# A nanobody against tropinone reductase

An aspartate, set in a strand between a leucine and an isoleucine, stands out in a largely hydrophobic site on tropinone reductase from Triticinae. A nanobody (VHH) directed at this site was varied stepwise, and each variant was compared with the baseline, the best design up to that point. All structures and binding outcomes here were computed by a model, and none was measured.

Target sequence: MAAAGVSREKLMETAKQTFDGKLDILVNNVGRNVAKAAVEWTAEEYSHLMSTNLEAAFHLSQLAHPFLRDASIAGGGSVVNISSVASSLGYPTLALYCISKGGVNQLTRSLAAEWAQDKIRVNSVAPGGINTELQNSVDPKVIENTLLRTPMHRLGEPVEVASMVSFLCMPAASFVTGQVIYVDGGRTISG

Starting nanobody: EVQLVESGGGVVQPGRSLRLSCAASGFPFSLFFMHWVRQAPGKGLEWIGYIFFNGLAGYNPSLKSLVTISRDDSTNTLYLQMNSLRAEDTAIYYCAKSSFLIAISGSLAGLEYWGKGTLVTVSS

Structure prediction before any mutation:
């Protein structure tokens, strides 16, 4: 797996030069979840997390704009940012992760408003607890708390997130922009 | 590790159809855009199209009427259906995966993981 950070500009510059630069869809699925008490974060760690989780989404979107404007898919170009229920919920030890995902939601709204004139739609999908291959290594207490606080009382499946991403990029979603769509089994609307 | 293995190539008569397969492993297949690319003898790489979950797909306009991309997420398999094959469709066909979740129509730059390709020869 290639390192993504320093090659993002090179990636988009090559696309611009090589193939007339059309882009239908950009999905920003960047970010790492790092748990640390808020008082223990260093400025360097803060800068690194924010660069990885938030700046990358902005930078890739910025680089992609001229290509998305010329999208060939019916309904115009689309950006989907993968956010999290953490964008709207507070979690001990996840302050910076929560901040970065809140920033992704506001990036979504701001770019959607600005790029509507270019026929580019920008939306976020904000997953709750999702059943991944790493579930066997997750603390059972974390899973139990997630299930308890989720009205549908189960984890979502990765394809349930992928379905929403796919729909938001289709012409059927042509009037949907600037939205944060929670795929969370009700987690964020119930306590 | 990411692995992409193409199959289904071979010699085929003009006007016939052929379906290529790409077996994928080492990543959560359903969460990534997958692409087909080809290279004719003595030519550069030509992007064919992408597909994402639930049928979201985009195609090179010059090939759109000749090809259909599909995927089976239960078996982690990507397909390329080619119809009405012509001699100029002779090429090595590659499947590819991006390191980023992006769909780039007409661009090869984001495709960091490639299979070894499968040769299709259309004999006139």
């Amino acid at each position: 797996m290639a390192a993504a950070g320093v090659s993002r500009e090179k990636l988009m510059e090559t696309a611009k030069q090589t193939f007339d630069g059309k882009l239908d869809i950009l999905v920003n699925n960047v970010g790492r979840n790092v748990a640390k008490a808020a008082v223990e974060w260093t400025a360097e760690e803060y800068s690194h997390l924010m660069s990885t989780n938030l700046e990358a989404a902005f930078h890739l979107s910025q680089l992609a704009h001229p290509f998305l404007r010329d999208a060939s898919i019916a309904g115009g170009g689309s950006v989907v940012n993968i956010s999290s229920v953490a964008s709207s919920l507070g979690y001990p030890t996840l302050a910076l992760y929560c901040i970065s995902k809140g920033g992704v939601n506001q990036l979504t709204r701001s770019l959607a408003a600005e790029w509507a004139q270019d026929k580019i739609r920008v939306n976020s999908v904000a997953p709750g607890g999702i059943n991944t291959e790493l579930q066997n290594s997750v603390d059972p207490k974390v899973i139990e708390n997630t299930l308890l606080r989720t009205p549908m009382h189960r984890l979502g499946e990765p394809v349930e997130v992928a379905s929403m991403v796919s729909f938001l990029c289709m012409p059927a979603a042509s009037f949907v922009t600037g939205q944060v769509i929670y795929v969370d089994g009700g987690r964020t609307i119930s306590g | 590790e990411v692995q992409l293995v193409e199959s289904g190539g071979g010699v085929v008569q003009p006007g016939r159809s052929l379906r290529l397969s790409c077996a994928a492993s080492g990543f959560p297949f359903s969460l990534f855009f997958m692409h087909w690319v080809r290279q004719a003898p003595g030519k550069g790489l030509e992007w064919i199209g992408y597909i994402f979950f639930n049928g979201l797909a985009g195609y090179n306009p010059s090939l759109k009427s000749l090809v259909t991309i599909s995927r089976d997420d239960s078996t982690n398999t990507l397909y390329l259906q080619m119809n009405s094959l012509r001699a100029e469709d002779t090429a090595i066909y590659y499947c590819a995966k991006s390191s980023f979740l992006i769909a780039i129509s007409g661009s090869l730059a984001g495709l960091e993981y490639w299979g070894k390709g499968t040769l299709v020869t259309v004999s006139s």

Numbering is sequential along each chain and follows no antibody scheme. In the starting model, CDR3 lay along the target strand, with binder L101, A103 and S105 making backbone hydrogen bonds to target V27, I25 and K22, respectively. In CDR2, Y50 hydrogen-bonded to the aspartate, target D24, while binder F52, F53 and L56 covered the target helix around A162 and S166. From CDR1, L31 rested on target P158, and F33 on target I25 and V27.

1. Y50I+L108Y+Y113V decreased predicted affinity. Binder Y50 had hydrogen-bonded to target D24 and lain against D24 and I25, whereas binder L108 and Y113 had no steady partners. The variant could not be placed reliably on the target. Isoleucine lacks both the ring and the hydroxyl of tyrosine, which makes position 50 a plausible cause, although the replacements were not tested separately. The starting design remained the baseline.

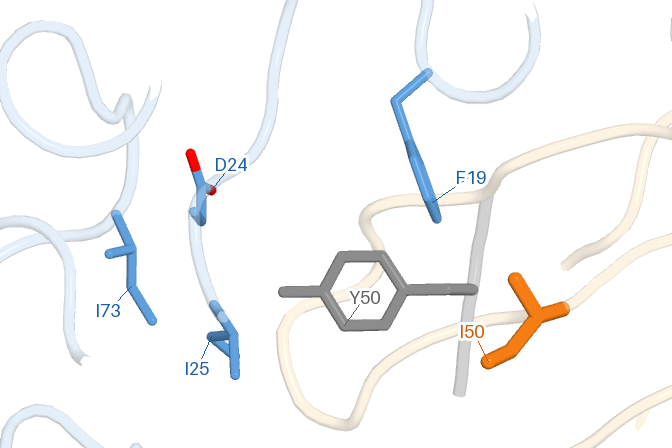
Binder Y50I beside target F19, D24, I25 and I73, with the old side chain gray, the new one orange and the target residues blue. The close-ups each come from a single predicted structure, whose polar contacts are dashed; the description keeps to bonds found in a majority of the models.

2. F100R increased predicted affinity. In CDR3, F100 had only grazed target L11, and the arginine found no lasting partner. Little packing was given up in exchanging the ring for a charged side chain, but the contacts do not explain the gain. This variant became the baseline.

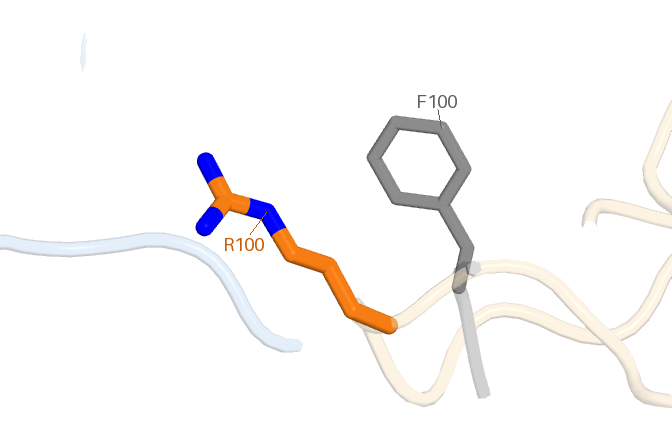
Binder F100R, with the old binder laid onto the new pose and no target residue near enough to draw.

3. S107T made the nanobody far less likely to bind, by the model. S107 in CDR3 had no persistent target contact in the baseline, yet with threonine the complex lost its defined arrangement. The branched side chain may have restricted the shape of the loop, since no lost contact accounts for the result. The replacement was dropped.

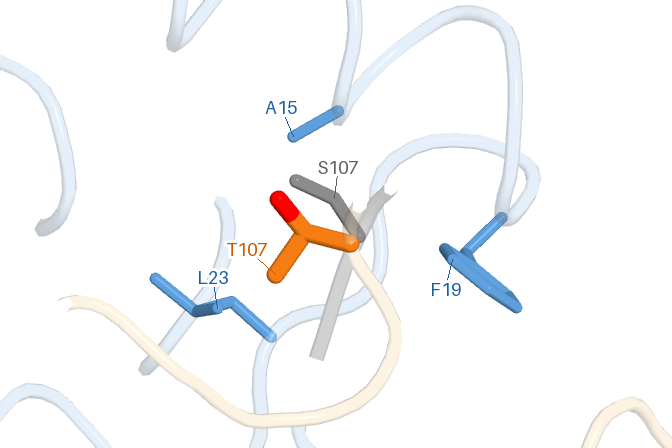
Binder S107T with target A15, F19 and L23.

4. For F53P, the predicted effect was strongly negative. F53 in CDR2 had lain across target V159, A162 and S163, and its backbone had hydrogen-bonded to target S166. The model gave no dependable pose for the variant. Proline removes the aromatic ring, constrains the backbone and lacks an amide hydrogen, so it could have disturbed both kinds of contact. F53 was retained.

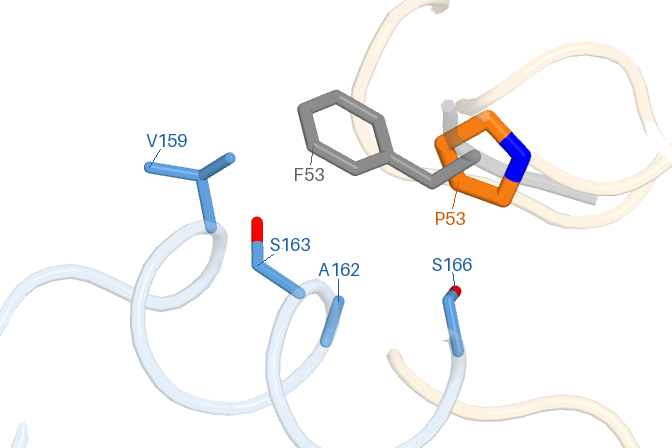
Binder F53P with target V159, A162, S163 and S166.

5. The variant G58N+R100F+S107G was predicted to bind more tightly. G58 in CDR2 had scarcely reached target D24, whereas asparagine hydrogen-bonded to target D24 and S72 and rested against I73. An amide, able to donate and accept hydrogen bonds, suits this polar patch. In CDR3, the restored F100 met target L11, G107 brushed target D20 and G21, and I102 gained contact with target L23. This comparison alone could not divide the credit, and all three replacements entered the baseline.

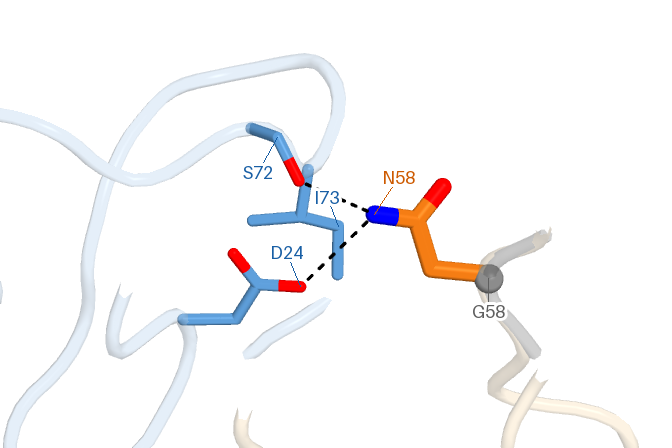
Binder G58N with target D24, S72 and I73, the old binder laid onto the new pose.

6. With F53M, predicted affinity decreased sharply. The ring that had covered target V159, A162 and S163 gave way to a flexible chain, and no reliable complex emerged. Methionine is also hydrophobic, so hydrophobicity alone was apparently insufficient against this helix, and the flat, rigid shape of phenylalanine may have mattered. The baseline stood.

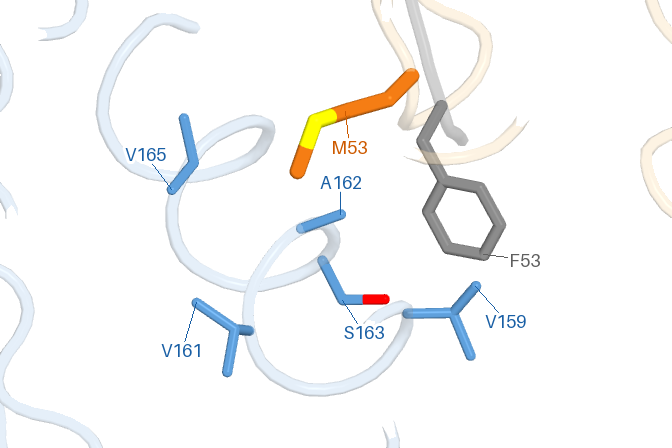
Binder F53M laid onto the earlier design's pose, with target V159, V161, A162, S163 and V165.

7. G55Y+L101F+E112D had a large negative predicted effect. Binder G55 had lightly touched target M170, binder L101 had both a backbone hydrogen bond and packing with target V27, and binder E112 had no regular partner. The variant's placement was uncertain. Two new aromatic rings may have crowded the interface, but no single replacement could be blamed, and none was kept.

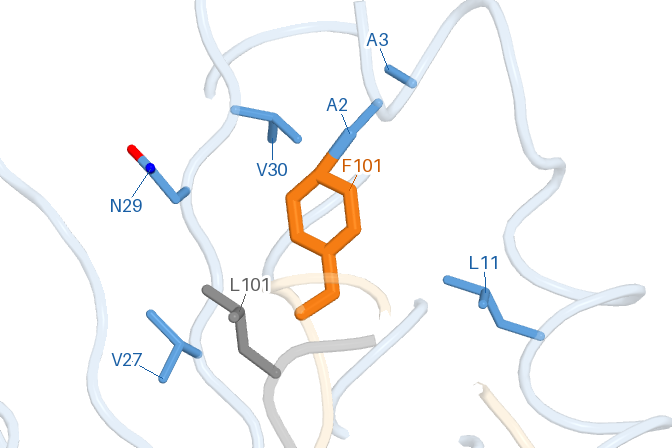
Binder L101F with target A2, A3, L11, V27, N29 and V30.

8. L31R+L56H+F100M was predicted to bind much more weakly. Binder L31 had rested on target P158 and binder F100 on target L11, while binder L56 had sat among target I25, S166, C169 and M170. The model could not settle on a pose. Putting charged or polar groups against mostly nonpolar surfaces was a likely cost, though the individual effects were unresolved. The variant was discarded.

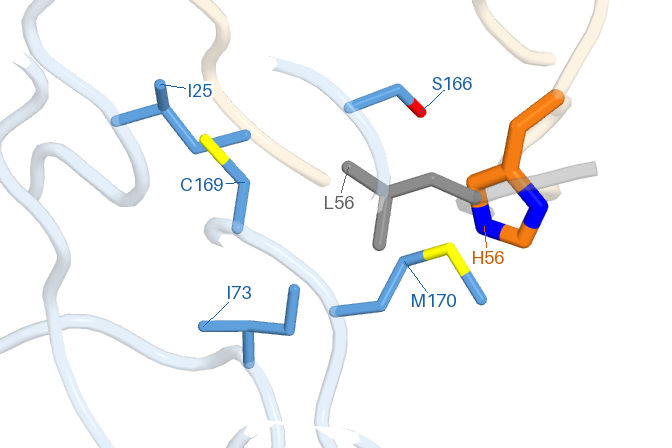
Binder L56H with target I25, I73, S166, C169 and M170.

9. G107S decreased predicted affinity. Glycine had made glancing contact with target D20 and G21, and serine kept only the touch on G21. This reversal isolated one part of variant 5 and supported a contribution from G107, which stayed. Together with variant 3, it suggested that this part of CDR3 favored minimal bulk or a flexible backbone.

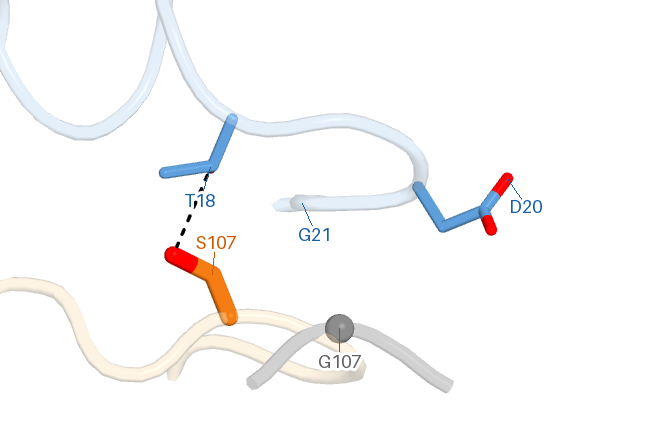
Binder G107S with target T18, D20 and G21.

10. By the model, L31I+L56E+N58L was far less likely to bind. In the baseline, binder L31 met target P158, binder L56 occupied the patch between target I25 and M170, and binder N58 hydrogen-bonded to target D24 and S72. No trustworthy pose remained. Glutamate would bring a charge into a mostly nonpolar patch, and a leucine side chain cannot make the amide's hydrogen bonds. Either could have contributed, as could the altered branching at position 31. The baseline was unchanged.

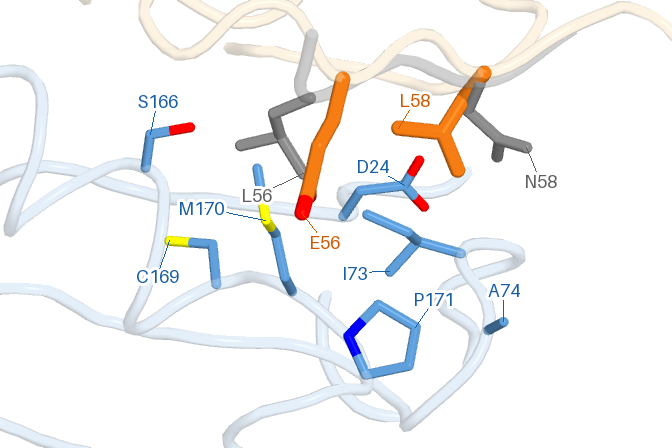
Binder L56E+N58L laid onto the earlier design's pose, with target D24, I73, A74, S166, C169, M170 and P171.

11. I102E greatly decreased predicted affinity. I102 in CDR3 had nestled against target F19, L23 and L26, and the glutamate variant had no well-defined position on the target. Those hydrophobic side chains offer a carboxylate nothing in return for the water it would shed, which probably explains the loss. Isoleucine was kept.

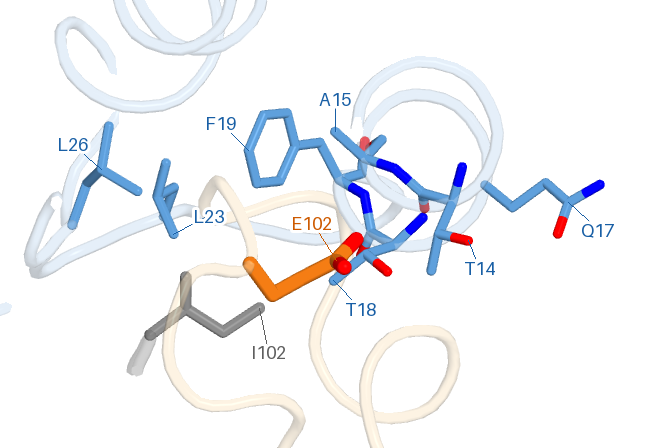
Binder I102E laid onto the earlier design's pose, with target residues including T18, F19, L23 and L26.

12. L101F on its own had a negative predicted effect. Phenylalanine preserved the backbone hydrogen bond and packing with target V27 and also reached target N29. The added contact brought no benefit, perhaps because the ring was awkward to accommodate beside the paired strands. The steeper loss in variant 7 therefore probably involved its other replacements. L101 stayed in the baseline.

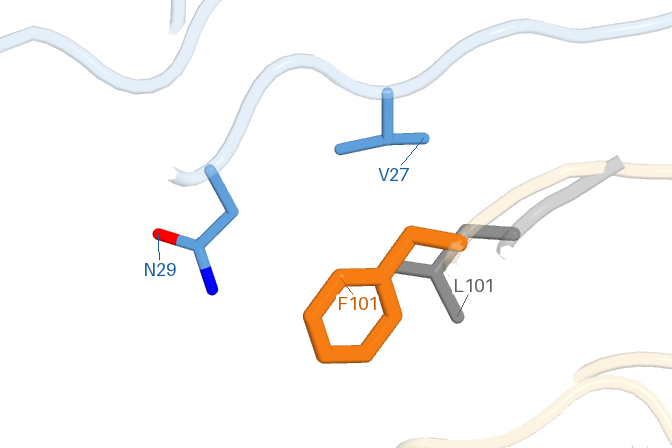
Binder L101F with target V27 and N29.

13. N54G made binding more likely, by the model. N54 in CDR2 had hydrogen-bonded to target S163, whereas glycine only skimmed target S166 and M170. The contacts alone do not explain an improvement. Glycine may have relaxed the turn next to binder F53, and an exposed hydrogen bond is often worth little because water competes for it. G54 was carried forward.

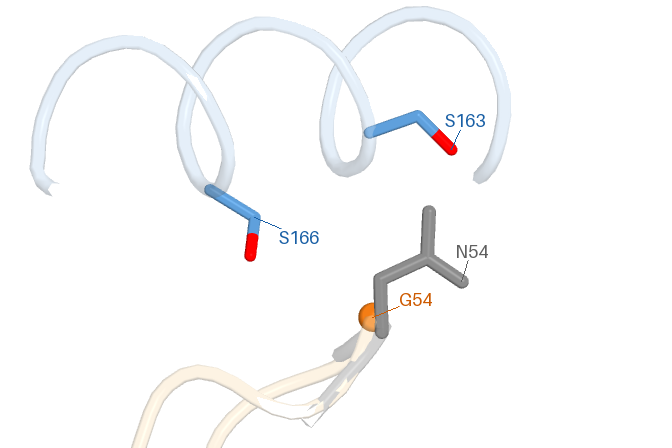
Binder N54G with target S163 and S166.

14. The S105K variant was predicted to bind far more weakly. S105 in CDR3 had paired its backbone with that of target K22 and also hydrogen-bonded to target D24 and S72. With lysine, the model found no convincing pose. Although a positive charge might seem suited to the aspartate, the long chain probably could not fit where a small hydroxyl had served. Serine remained.

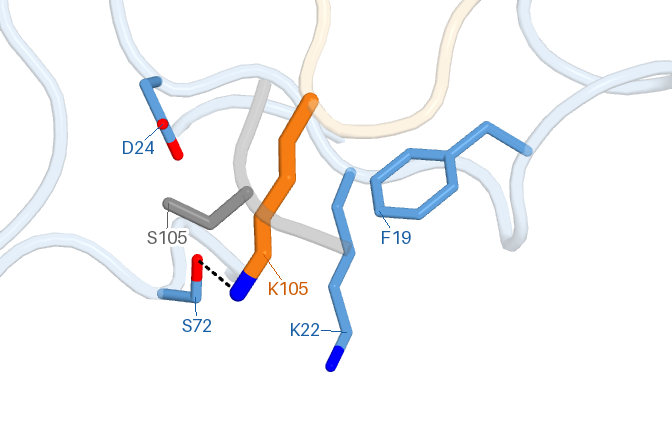
Binder S105K with target F19, K22, D24 and S72.

15. With L101G, predicted affinity increased. Glycine gave up the leucine's packing against target V27 and N29 but kept the backbone hydrogen bond to V27. Nearby, binder F100 gained contact with target N29, and binder I102 lost contact with target L26. Taken with variant 12, this suggested that position 101 worked through its backbone and that less bulk let the loop settle more favorably. G101 joined the baseline.

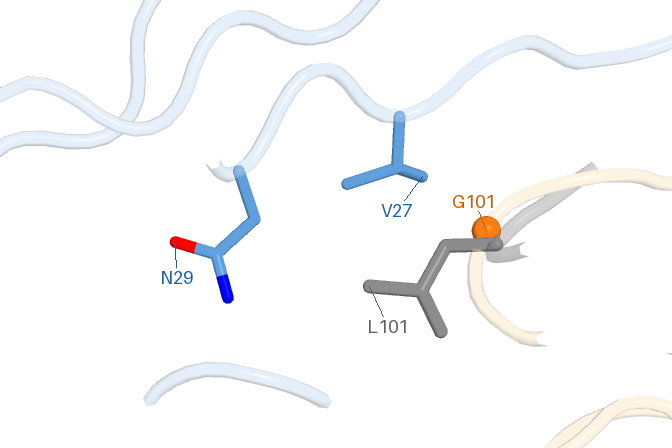
Binder L101G with target V27 and N29.

16. The predicted effect of L56G was strongly negative. L56 in CDR2 had bridged I25 on the target strand and S166, C169 and M170 around the end of the target helix. Without that side chain, the nanobody could not be positioned with confidence. Glycine presumably left this patch unfilled, a reading consistent with variants 8 and 10, which also lacked the leucine. L56 was retained.

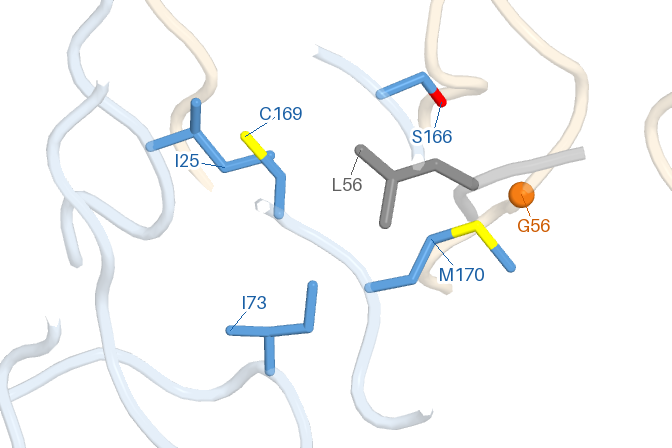
Binder L56G with target I25, I73, S166, C169 and M170.

17. A103L caused a large decrease in predicted affinity. A103 in CDR3 had made backbone hydrogen bonds with target D24 and I25 and lain against I25. In the variant the pose shifted, and leucine instead paired with and leaned on target V27. Binder F52 gained target V165 and binder I104 exchanged target G21 for L23, while binder L56 and N58 lost their packing against target S166 and I73, respectively. The larger side chain apparently did not fit the original strand alignment, and alanine was kept.

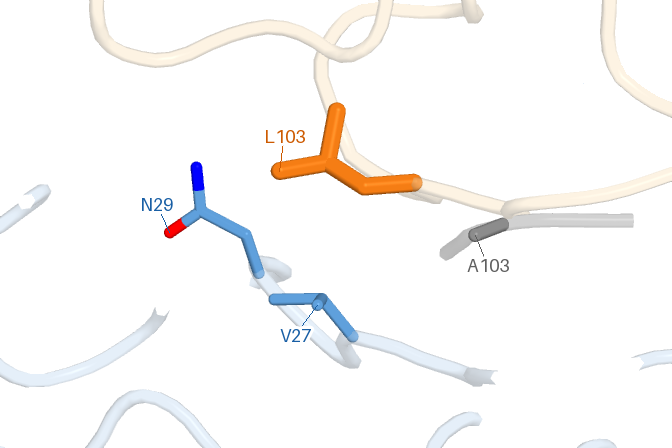
Binder A103L with target V27 and N29, the old binder laid onto the new pose.

18. F53S was predicted to bind more weakly. Serine kept the backbone hydrogen bond to target S166 but lost the ring's contacts with target V159, A162 and S163. New contacts from binder S30, F52 and L56 to target V159, V165 and I73, respectively, evidently did not compensate. The result again pointed to the value of the ring, although the contacts do not explain why serine preserved a pose when methionine, on an earlier baseline, had not. F53 stayed.

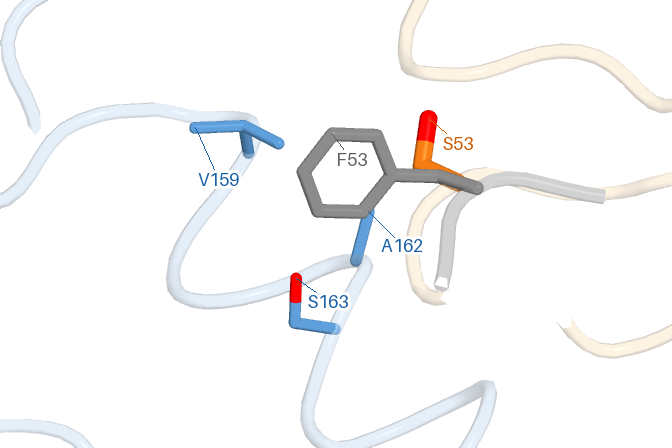
Binder F53S with target V159, A162 and S163.

The best design overall was variant 15, which differed from the start by N54G+G58N+L101G+S107G, position 100 having returned to phenylalanine. Its interface was modelled with confidence, and it was predicted to bind far more tightly than the starting nanobody.

Final nanobody: EVQLVESGGGVVQPGRSLRLSCAASGFPFSLFFMHWVRQAPGKGLEWIGYIFFGGLANYNPSLKSLVTISRDDSTNTLYLQMNSLRAEDTAIYYCAKSSFGIAISGGLAGLEYWGKGTLVTVSS

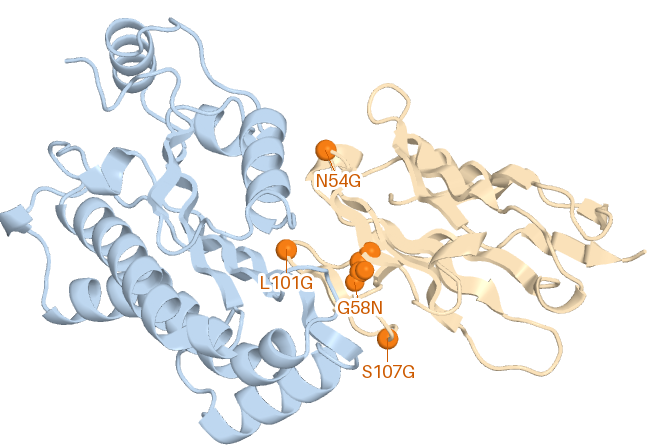
The whole final complex, with the target pale blue, the binder pale orange and the side chains that differ from the start as orange spheres.

Against this target, the predictions favored a CDR3 that pairs its backbone with the target strand from K22 to V27, through binder positions 101, 103 and 105. Small residues did best there: glycine, alanine and serine, respectively. Between them, binder I102 supplied a hydrophobic side chain for target L23. Around target D24, the preferred design offered neutral hydrogen-bonding groups from binder Y50, N58 and S105, the last two also reaching target S72, although positions 50 and 58 were changed only in combinations. On the target helix, the predictions favored an aromatic ring at binder position 53 and a leucine at 56, and they preferred glycine at binder loop positions 54 and 107.

The changes to avoid in the binder, by the same predictions, were added bulk at 101, 103, 105 or 107, a negative charge at 102, and loss of the F53 ring or the L56 side chain. Trimming a residue was favored where its backbone seemed to do the work, and disfavored where its side chain covered the target helix.